Biochemist: The target is the bacterial general secretion pathway protein GspF.

Target sequence: MKKAHTLNELIDLVHEAVYEVDELRACLEHDDDEASTYTPYLDDLDRMLRDLHEAMVSGRYAGVGGGEDLAFMPLFKKHERAIPFRELLRTINATHREGYEA

Starting minibinder: MKIKKNPAGNIFTVIDDDGNKFFFLKSKKAPRVFVYVYPSEKSPRPFPTMLLIPTDADLDNEEELLELVDEAVELLKEYGITVLGR

Predicted structure:
């Protein structure tokens, strides 16, 4: 998955990540089995992604290319194998750290 | 081999004879499934992995569900993860 080419594309990727959390949560809504114990990151990740998305759409986002990880990266590194949309999150963070794709 | 379906019909569980568990979570909005693979306790590295598989398979069809199990195993091999007995 290539990095975002523009801010609008980056915002779309973050919105897609919020969507993925919402869909995964909905899939687990009626889970009587152990599957829900493997997604302990959902609430924290949802909050962090929604905060990021809101910052981006409200003009409070500092921009890309600063060389720093996004706030969700410590949570991501801890739970990476249990996050089915991990490539999307990697792409968002890579764009944030390094700058837009040429 | 055990196959279970939750009452809501959106979560399908396959437990194979080696004790590997595959939890398929049907996507509501796109032709794909989330699958959580919990390797057998007999495995040297029984760390769970969650995958996303594009598919239009009917999870209520046992043959199609078992084909997804095989696909999940192949994806794990691409990640360097071996499933016991497979």
């Amino acid at each position: 998955m290539k990095k975002a080419h523009t801010l609008n594309e980056l915002i779309d990727l973050v919105h897609e990540a919020v969507y993925e959390v919402d869909e995964l949560r909905a899939c687990l809504e009626h889970d009587d089995d152990e599957a829900s114990t493997y997604t302990p990151y959902l609430d924290d990740l949802d909050r962090m992604l929604r905060d990021l998305h809101e910052a981006m759409v409200s003009g409070r986002y500092a921009g890309v290319g600063g060389g720093e990880d996004l706030a969700f990266m410590p949570l991501f590194k801890k739970h990476e194998r249990a996050i089915p949309f991990r490539e999307l999150l990697r792409t968002i963070n890579a764009t944030h750290r390094e700058g837009y794709e040429a | 081999m055990k196959i279970k379906k939750n009452p809501a019909g959106n979560i399908f569980t396959v437990i194979d004879d080696d004790g590997n568990k595959f939890f398929f979570l049907k996507s509501k909005k796109a032709p794909r499934v989330f699958v959580y693979v919990y390797p057998s306790e007999k495995s040297p590295r029984p760390f769970p992995t969650m995958l996303l598989i594009p598919t239009d398979a009917d999870l209520d069809n046992e043959e199609e569900l078992l084909e997804l199990v095989d696909e999940a195993v192949e994806l794990l091999k691409e990640y360097g993860i071996t499933v016991l007995g497979r």

Structural biologist: Every structure and binding effect here is a computational prediction, not a measurement.

Biochemist: What happens with binder Leu52 to Phe, on strand 5?

Structural biologist: Leu52 only grazes target Pro84. Predicted affinity is about the same, so the starting design remains the incumbent. The ring rests against target Pro84 and Phe85, with no evident benefit.

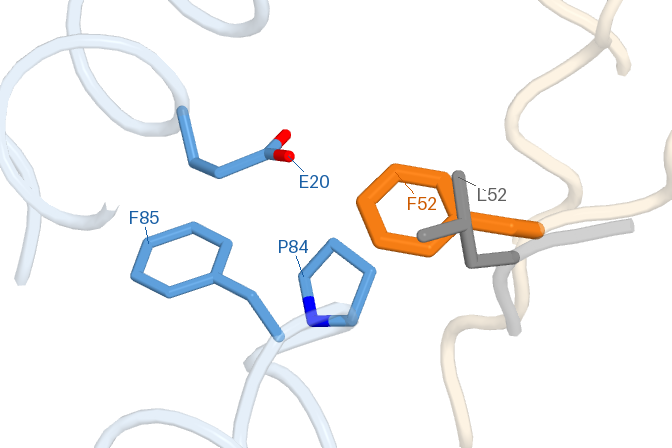
Leu52 to Phe near target Glu20, Pro84 and Phe85, with the old side chain gray, the new one orange and target residues blue. The close-ups each come from a single predicted structure, whose polar contacts are dashed; a bond that most other predictions lack is treated as absent in the text.

Biochemist: How about Leu25 to Tyr together with Met50 to Trp?

Structural biologist: Leu25, on strand 3, touches target Cys27 and Leu28. Met50, on strand 5, touches target Ala82 and Pro84, while its backbone hydrogen-bonds to Arg81 and Arg86. The pair is predicted to be tolerated but isn't kept. Tyr25 hydrogen-bonds to target Asp31, and Trp50 reaches target Leu24, Leu28 and Thr39. Lost salt bridges to target Glu23 and Glu34 may offset this.

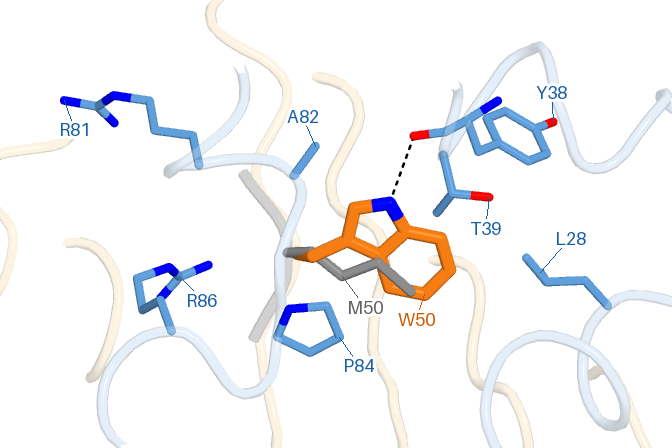
Met50 to Trp among target Leu28, Thr39, Ala82 and Pro84.

Biochemist: And the loop edits Ser27 to Glu and Pro48 to Asn?

Structural biologist: Ser27 hydrogen-bonds to target Glu23, and Pro48 brushes target Tyr38 and Arg81. Computed binding goes down. The design can't be placed reliably, so its contacts are unknown. Repulsion from Glu23 or a looser loop could be responsible.

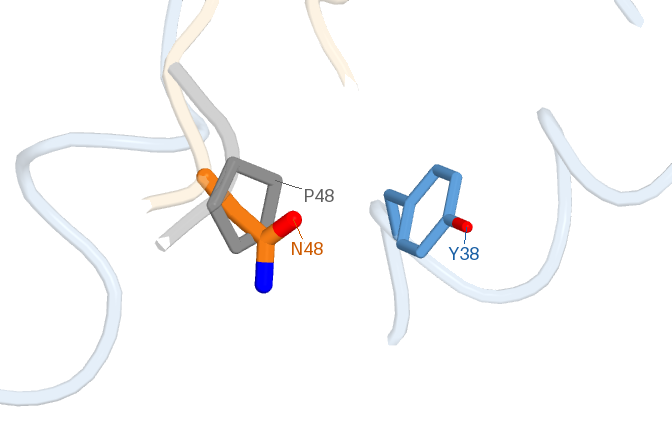
Pro48 to Asn near target Tyr38, with the variant laid onto the earlier design's pose.

Biochemist: What does Thr13 to Arg do on strand 2?

Structural biologist: Thr13 hardly reaches target Asp33. The edit is predicted to be neutral. Arginine merely skims target Glu34 and forms no steady salt bridge.

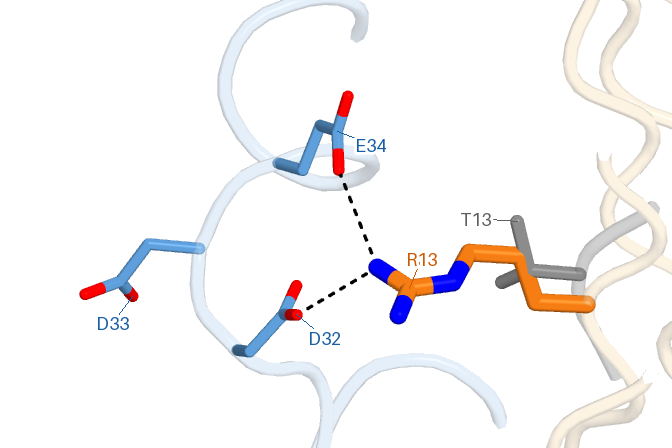
Thr13 to Arg beside target Asp32, Asp33 and Glu34.

Biochemist: What about Tyr36 to Ser with Met50 to Tyr?

Structural biologist: Tyr36, on strand 4, lies against target Tyr38 and Ala82, and Met50 against target Ala82 and Pro84. The combination is predicted to be damaging. No trustworthy pose emerges. Serine may offer too little packing, or tyrosine too much bulk, but the effects can't be separated.

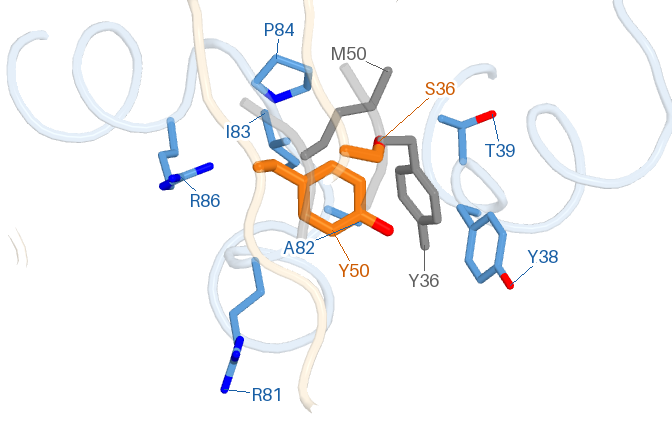
Met50 to Tyr and Tyr36 to Ser near target Tyr38, Arg81, Ala82 and Pro84.

Biochemist: And Lys28 to Ala?

Structural biologist: This loop residue hydrogen-bonds through its backbone to target Glu23. Computed binding holds steady. Alanine makes no lasting contact, suggesting that both the bond and the lysine are dispensable.

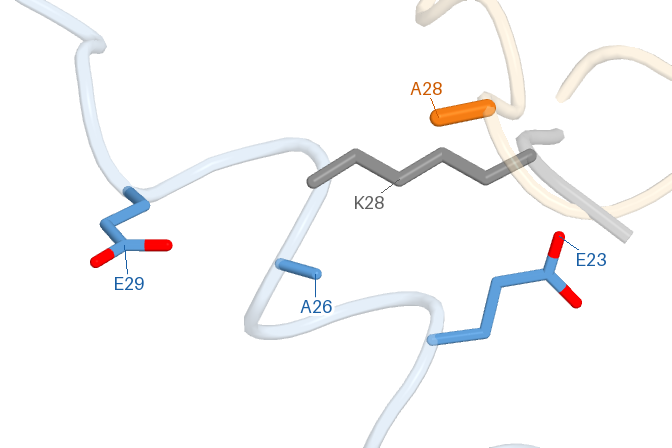
Lys28 to Ala near target Glu23, Ala26 and Glu29.

Biochemist: How does Tyr36 to Leu fare?

Structural biologist: It removes the ring that meets target Tyr38 and Ala82. Predicted affinity is far higher, and this design becomes the incumbent. Leu36 sits against target Ala35 and Tyr38, while binder Met50 reaches target Leu24 and binder Ile81 meets target Arg81. A smaller hydrophobic side chain probably lets the sheet settle better onto the target's helices.

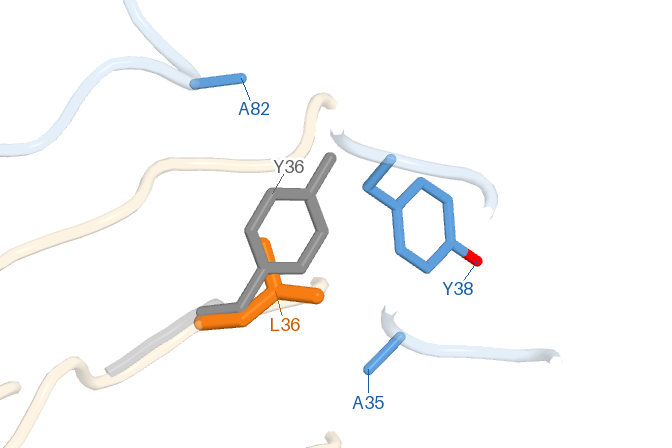
Tyr36 to Leu beside target Ala35, Tyr38 and Ala82.

Biochemist: On that background, what about Leu52 to Met?

Structural biologist: Leu52 still has only a glancing contact with target Pro84. Predicted affinity hardly moves. Like phenylalanine, methionine covers target Pro84 and Phe85, so extra packing there seems to count for little.

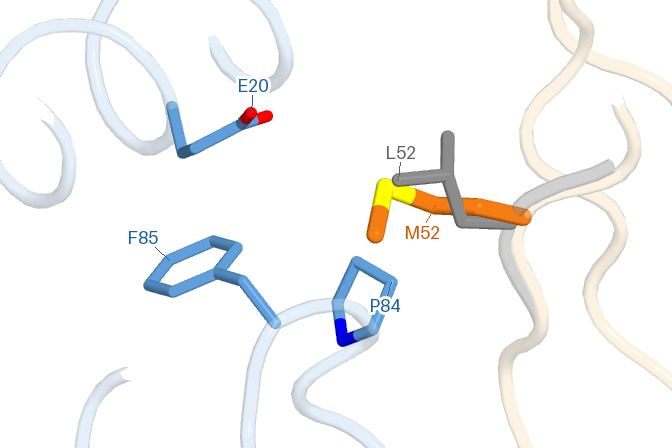
Leu52 to Met near target Glu20, Pro84 and Phe85.

Biochemist: And Ala30 to Arg?

Structural biologist: Ala30 sits in a loop with no persistent target contact. The edit is predicted to be tolerated, without gain. Arginine forms salt bridges with target Glu16 and Glu20 and leans on Tyr19. Shedding water and immobilizing a flexible side chain may cost as much as these contacts return.

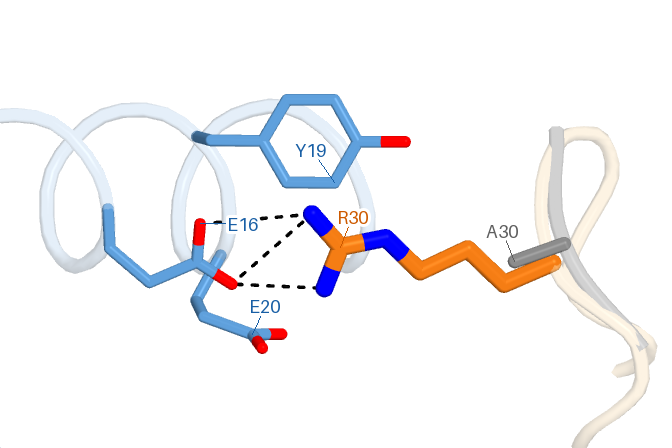
Ala30 to Arg near target Glu16, Tyr19 and Glu20.

Biochemist: What comes of Phe23 to Lys with Phe47 to Glu?

Structural biologist: Phe23, on strand 3, rests on target Glu34 and Ala35, while loop residue Phe47 grazes target Arg81. The pair is predicted to stabilize the complex, and both edits carry forward. Lys23 forms salt bridges with target Asp31 and Asp33, and binder Lys21 switches from target Glu34 to Asp33. Glu47 only brushes Arg81. Lysine plausibly suits this acidic stretch, though neither edit can be credited alone.

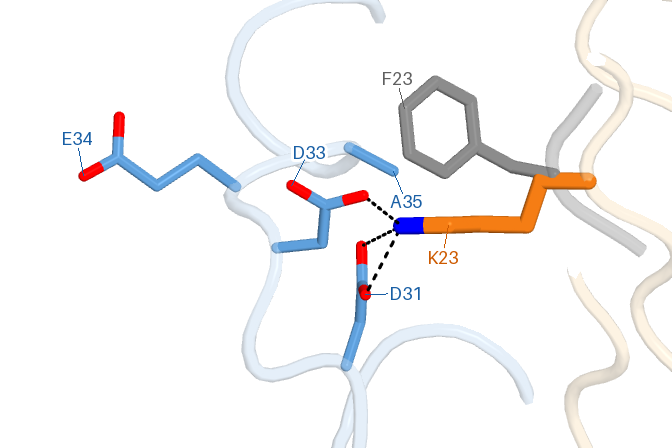
Phe23 to Lys beside target Asp31, Asp33, Glu34 and Ala35.

Biochemist: What about Leu36 to Ile?

Structural biologist: Leu36 contacts target Ala35 and Tyr38. This is a predicted loss, so leucine stays. Isoleucine loses Ala35 and scarcely meets Tyr38, although binder Glu47 gains a salt bridge to target Arg81. Branching next to the backbone probably fills this space less well.

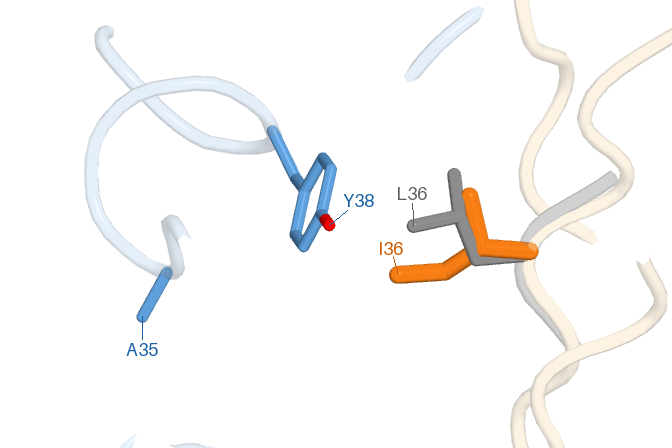
Leu36 to Ile beside target Ala35 and Tyr38.

Biochemist: And Ser27 to His with Phe34 to Leu?

Structural biologist: Ser27 touches and hydrogen-bonds to target Glu23. Phe34, on strand 4, covers target Glu23, Leu24, Cys27 and Pro84. Computed binding is essentially unchanged. Histidine preserves the hydrogen bond, and leucine keeps all those partners except Glu23, which may suffice. Elsewhere, binder Ala8 and Asn10 lose their contacts while binder Glu47 engages target Arg81.

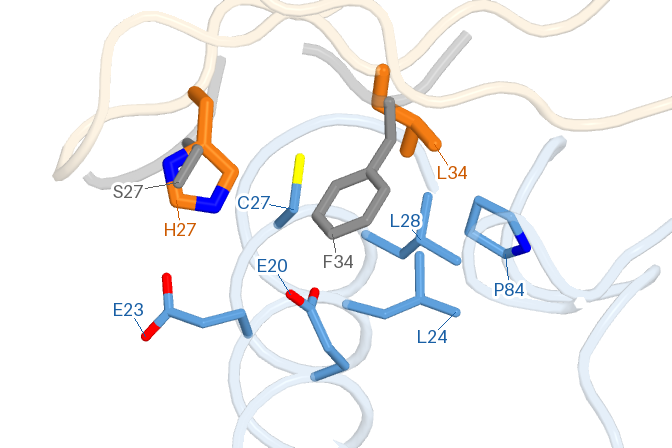
Phe34 to Leu and Ser27 to His near target Glu23, Leu24, Cys27 and Pro84.

Biochemist: How does Arg32 to Tyr compare?

Structural biologist: Arg32, on strand 4, forms a salt bridge with target Glu20. Predicted affinity stays level with the incumbent's. Tyrosine hydrogen-bonds to Glu20 and lies against it and target Glu23, perhaps making up for the lost charge.

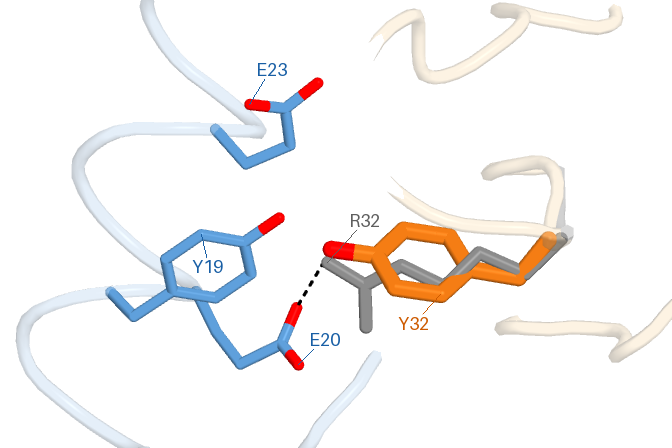
Arg32 to Tyr near target Tyr19, Glu20 and Glu23.

Biochemist: What does Met50 to Trp do by itself?

Structural biologist: Met50 sits on target Ala82 and Pro84, with backbone bonds to Arg81 and Arg86. The edit is predicted to destabilize the complex. Tryptophan retains those contacts and adds target Leu24, Leu28, Ala35 and Thr39, but binder Lys21, Lys23 and Ile81 each lose an interaction. It was tolerated earlier alongside binder Tyr25 and Tyr36, so its bulk may specifically disturb the present fit.

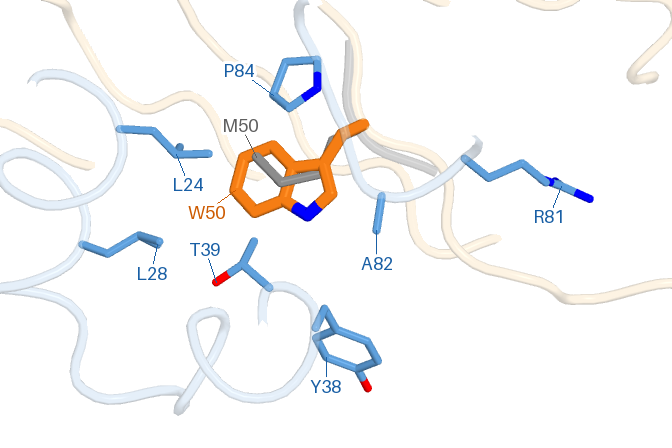
Met50 to Trp among target Leu24, Leu28, Thr39, Ala82 and Pro84.

Biochemist: And Phe34 to Trp?

Structural biologist: Phe34 meets target Glu23, Leu24, Cys27 and Pro84. Computed binding goes down sharply. Tryptophan touches the same residues, so its own contacts don't explain the drop. Binder Leu52 loses target Pro84, and binder Tyr79 loses a hydrogen bond to target Arg86, hinting that the larger ring displaces its neighbors.

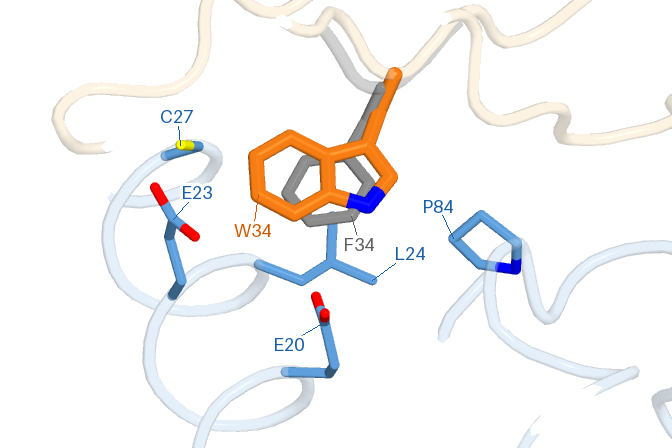
Phe34 to Trp among target Glu23, Leu24, Cys27 and Pro84.

Biochemist: What about Ile11 to Glu on strand 2?

Structural biologist: Ile11 rests against target Asp31. The edit is predicted to be tolerated, and the incumbent stands. Glutamate stays against Asp31 despite their like charges, perhaps because water or nearby lysines soften the repulsion.

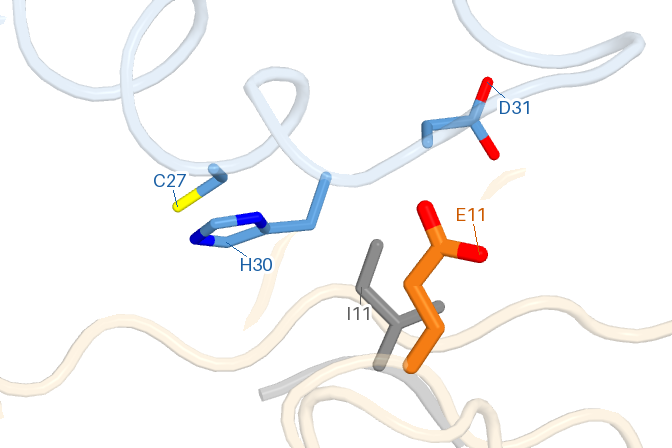
Ile11 to Glu near target Cys27, His30 and Asp31.

Biochemist: And the binder's Tyr38 to Ile?

Structural biologist: That strand 4 tyrosine hydrogen-bonds to target Asp33 and touches the target's own Tyr38. The edit is predicted to be advantageous and joins the incumbent. Isoleucine nestles against target Glu34 and Tyr38. Binder Lys21 and Lys23 leave target Asp33 for Glu34 and Asp32, respectively, and binder Glu47 gains a backbone hydrogen bond to target Arg81. The compact side chain may let these polar contacts arrange more favorably.

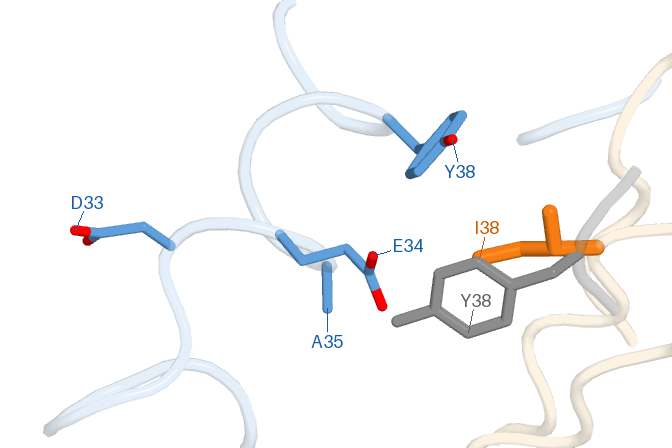
Binder Tyr38 to Ile beside target Asp33, Glu34, Ala35 and Tyr38.

Biochemist: What happens with Arg32 to Leu?

Structural biologist: Arg32 still pairs with target Glu20. Predicted affinity is much the same. Leucine hardly reaches Glu20, so that salt bridge appears to contribute little.

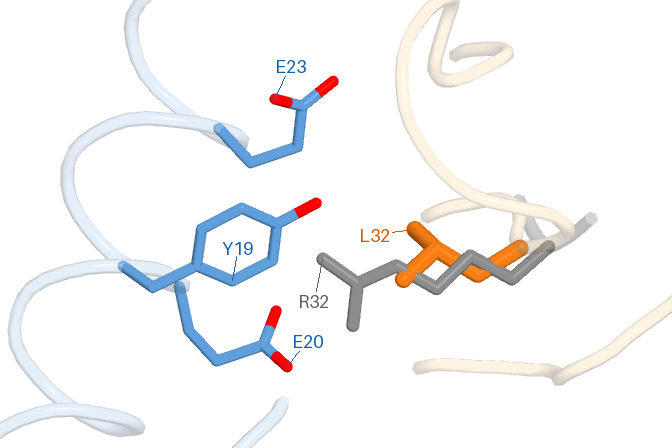
Arg32 to Leu near target Tyr19, Glu20 and Glu23.

Biochemist: And Leu25 to Tyr alone?

Structural biologist: Leu25 lies on target Cys27 and Leu28. There is no clear predicted gain or loss, and leucine stays. Tyrosine keeps both contacts and hydrogen-bonds to target Asp31. In a possible trade-off, binder Lys23 loses target Asp32 and binder Leu36 loses target Ala35.

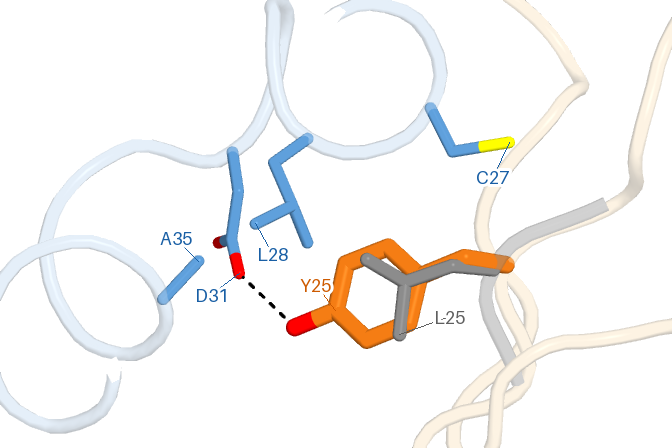
Leu25 to Tyr near target Cys27, Leu28, Asp31 and Ala35.

Biochemist: Which design is best overall?

Structural biologist: The incumbent, carrying Phe23 to Lys, Tyr36 to Leu, Tyr38 to Ile and Phe47 to Glu. Its predicted affinity is far higher than the start's, and its interface is modelled with confidence.

Final sequence: MKIKKNPAGNIFTVIDDDGNKFKFLKSKKAPRVFVLVIPSEKSPRPEPTMLLIPTDADLDNEEELLELVDEAVELLKEYGITVLGR

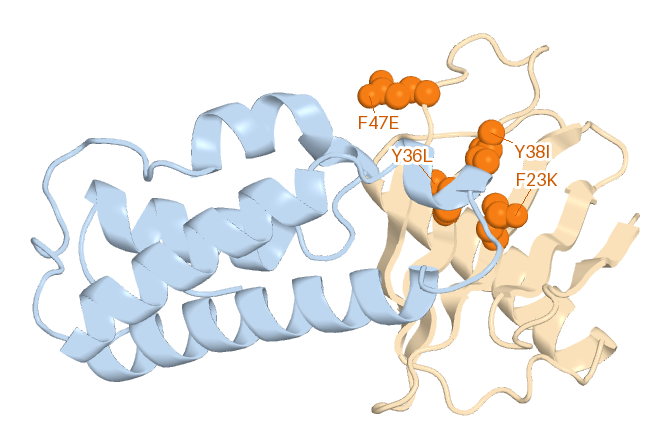
The final complex, with the target pale blue, the binder pale orange and side chains that differ from the start as orange spheres.

Biochemist: So what does this target want from a binder?

Structural biologist: The predictions favor a sheet bearing moderately sized hydrophobic side chains. Binder Leu25, Phe34 and Met50 cover the patch around target Leu24, Cys27 and Pro84, while binder Leu36 and Ile38 meet target Tyr38. The clearest preference is leucine at binder position 36, followed by isoleucine over tyrosine at 38.

Around that core, they favor binder Lys23 facing the target's acidic Asp31 to Glu34 stretch together with binder Glu47 beside target Arg81, which also bonds to the binder's backbone at position 50. Binder positions 11, 13, 28, 30, 32 and 52 look permissive for the substitutions tried.

They disfavor tyrosine or isoleucine at 36, tryptophan at 34 and, in the later background, tryptophan at 50. The binder pairings Glu27 with Asn48 and Ser36 with Tyr50 are also predicted losses. A side chain that fits the core appears to matter more than one that simply adds contacts.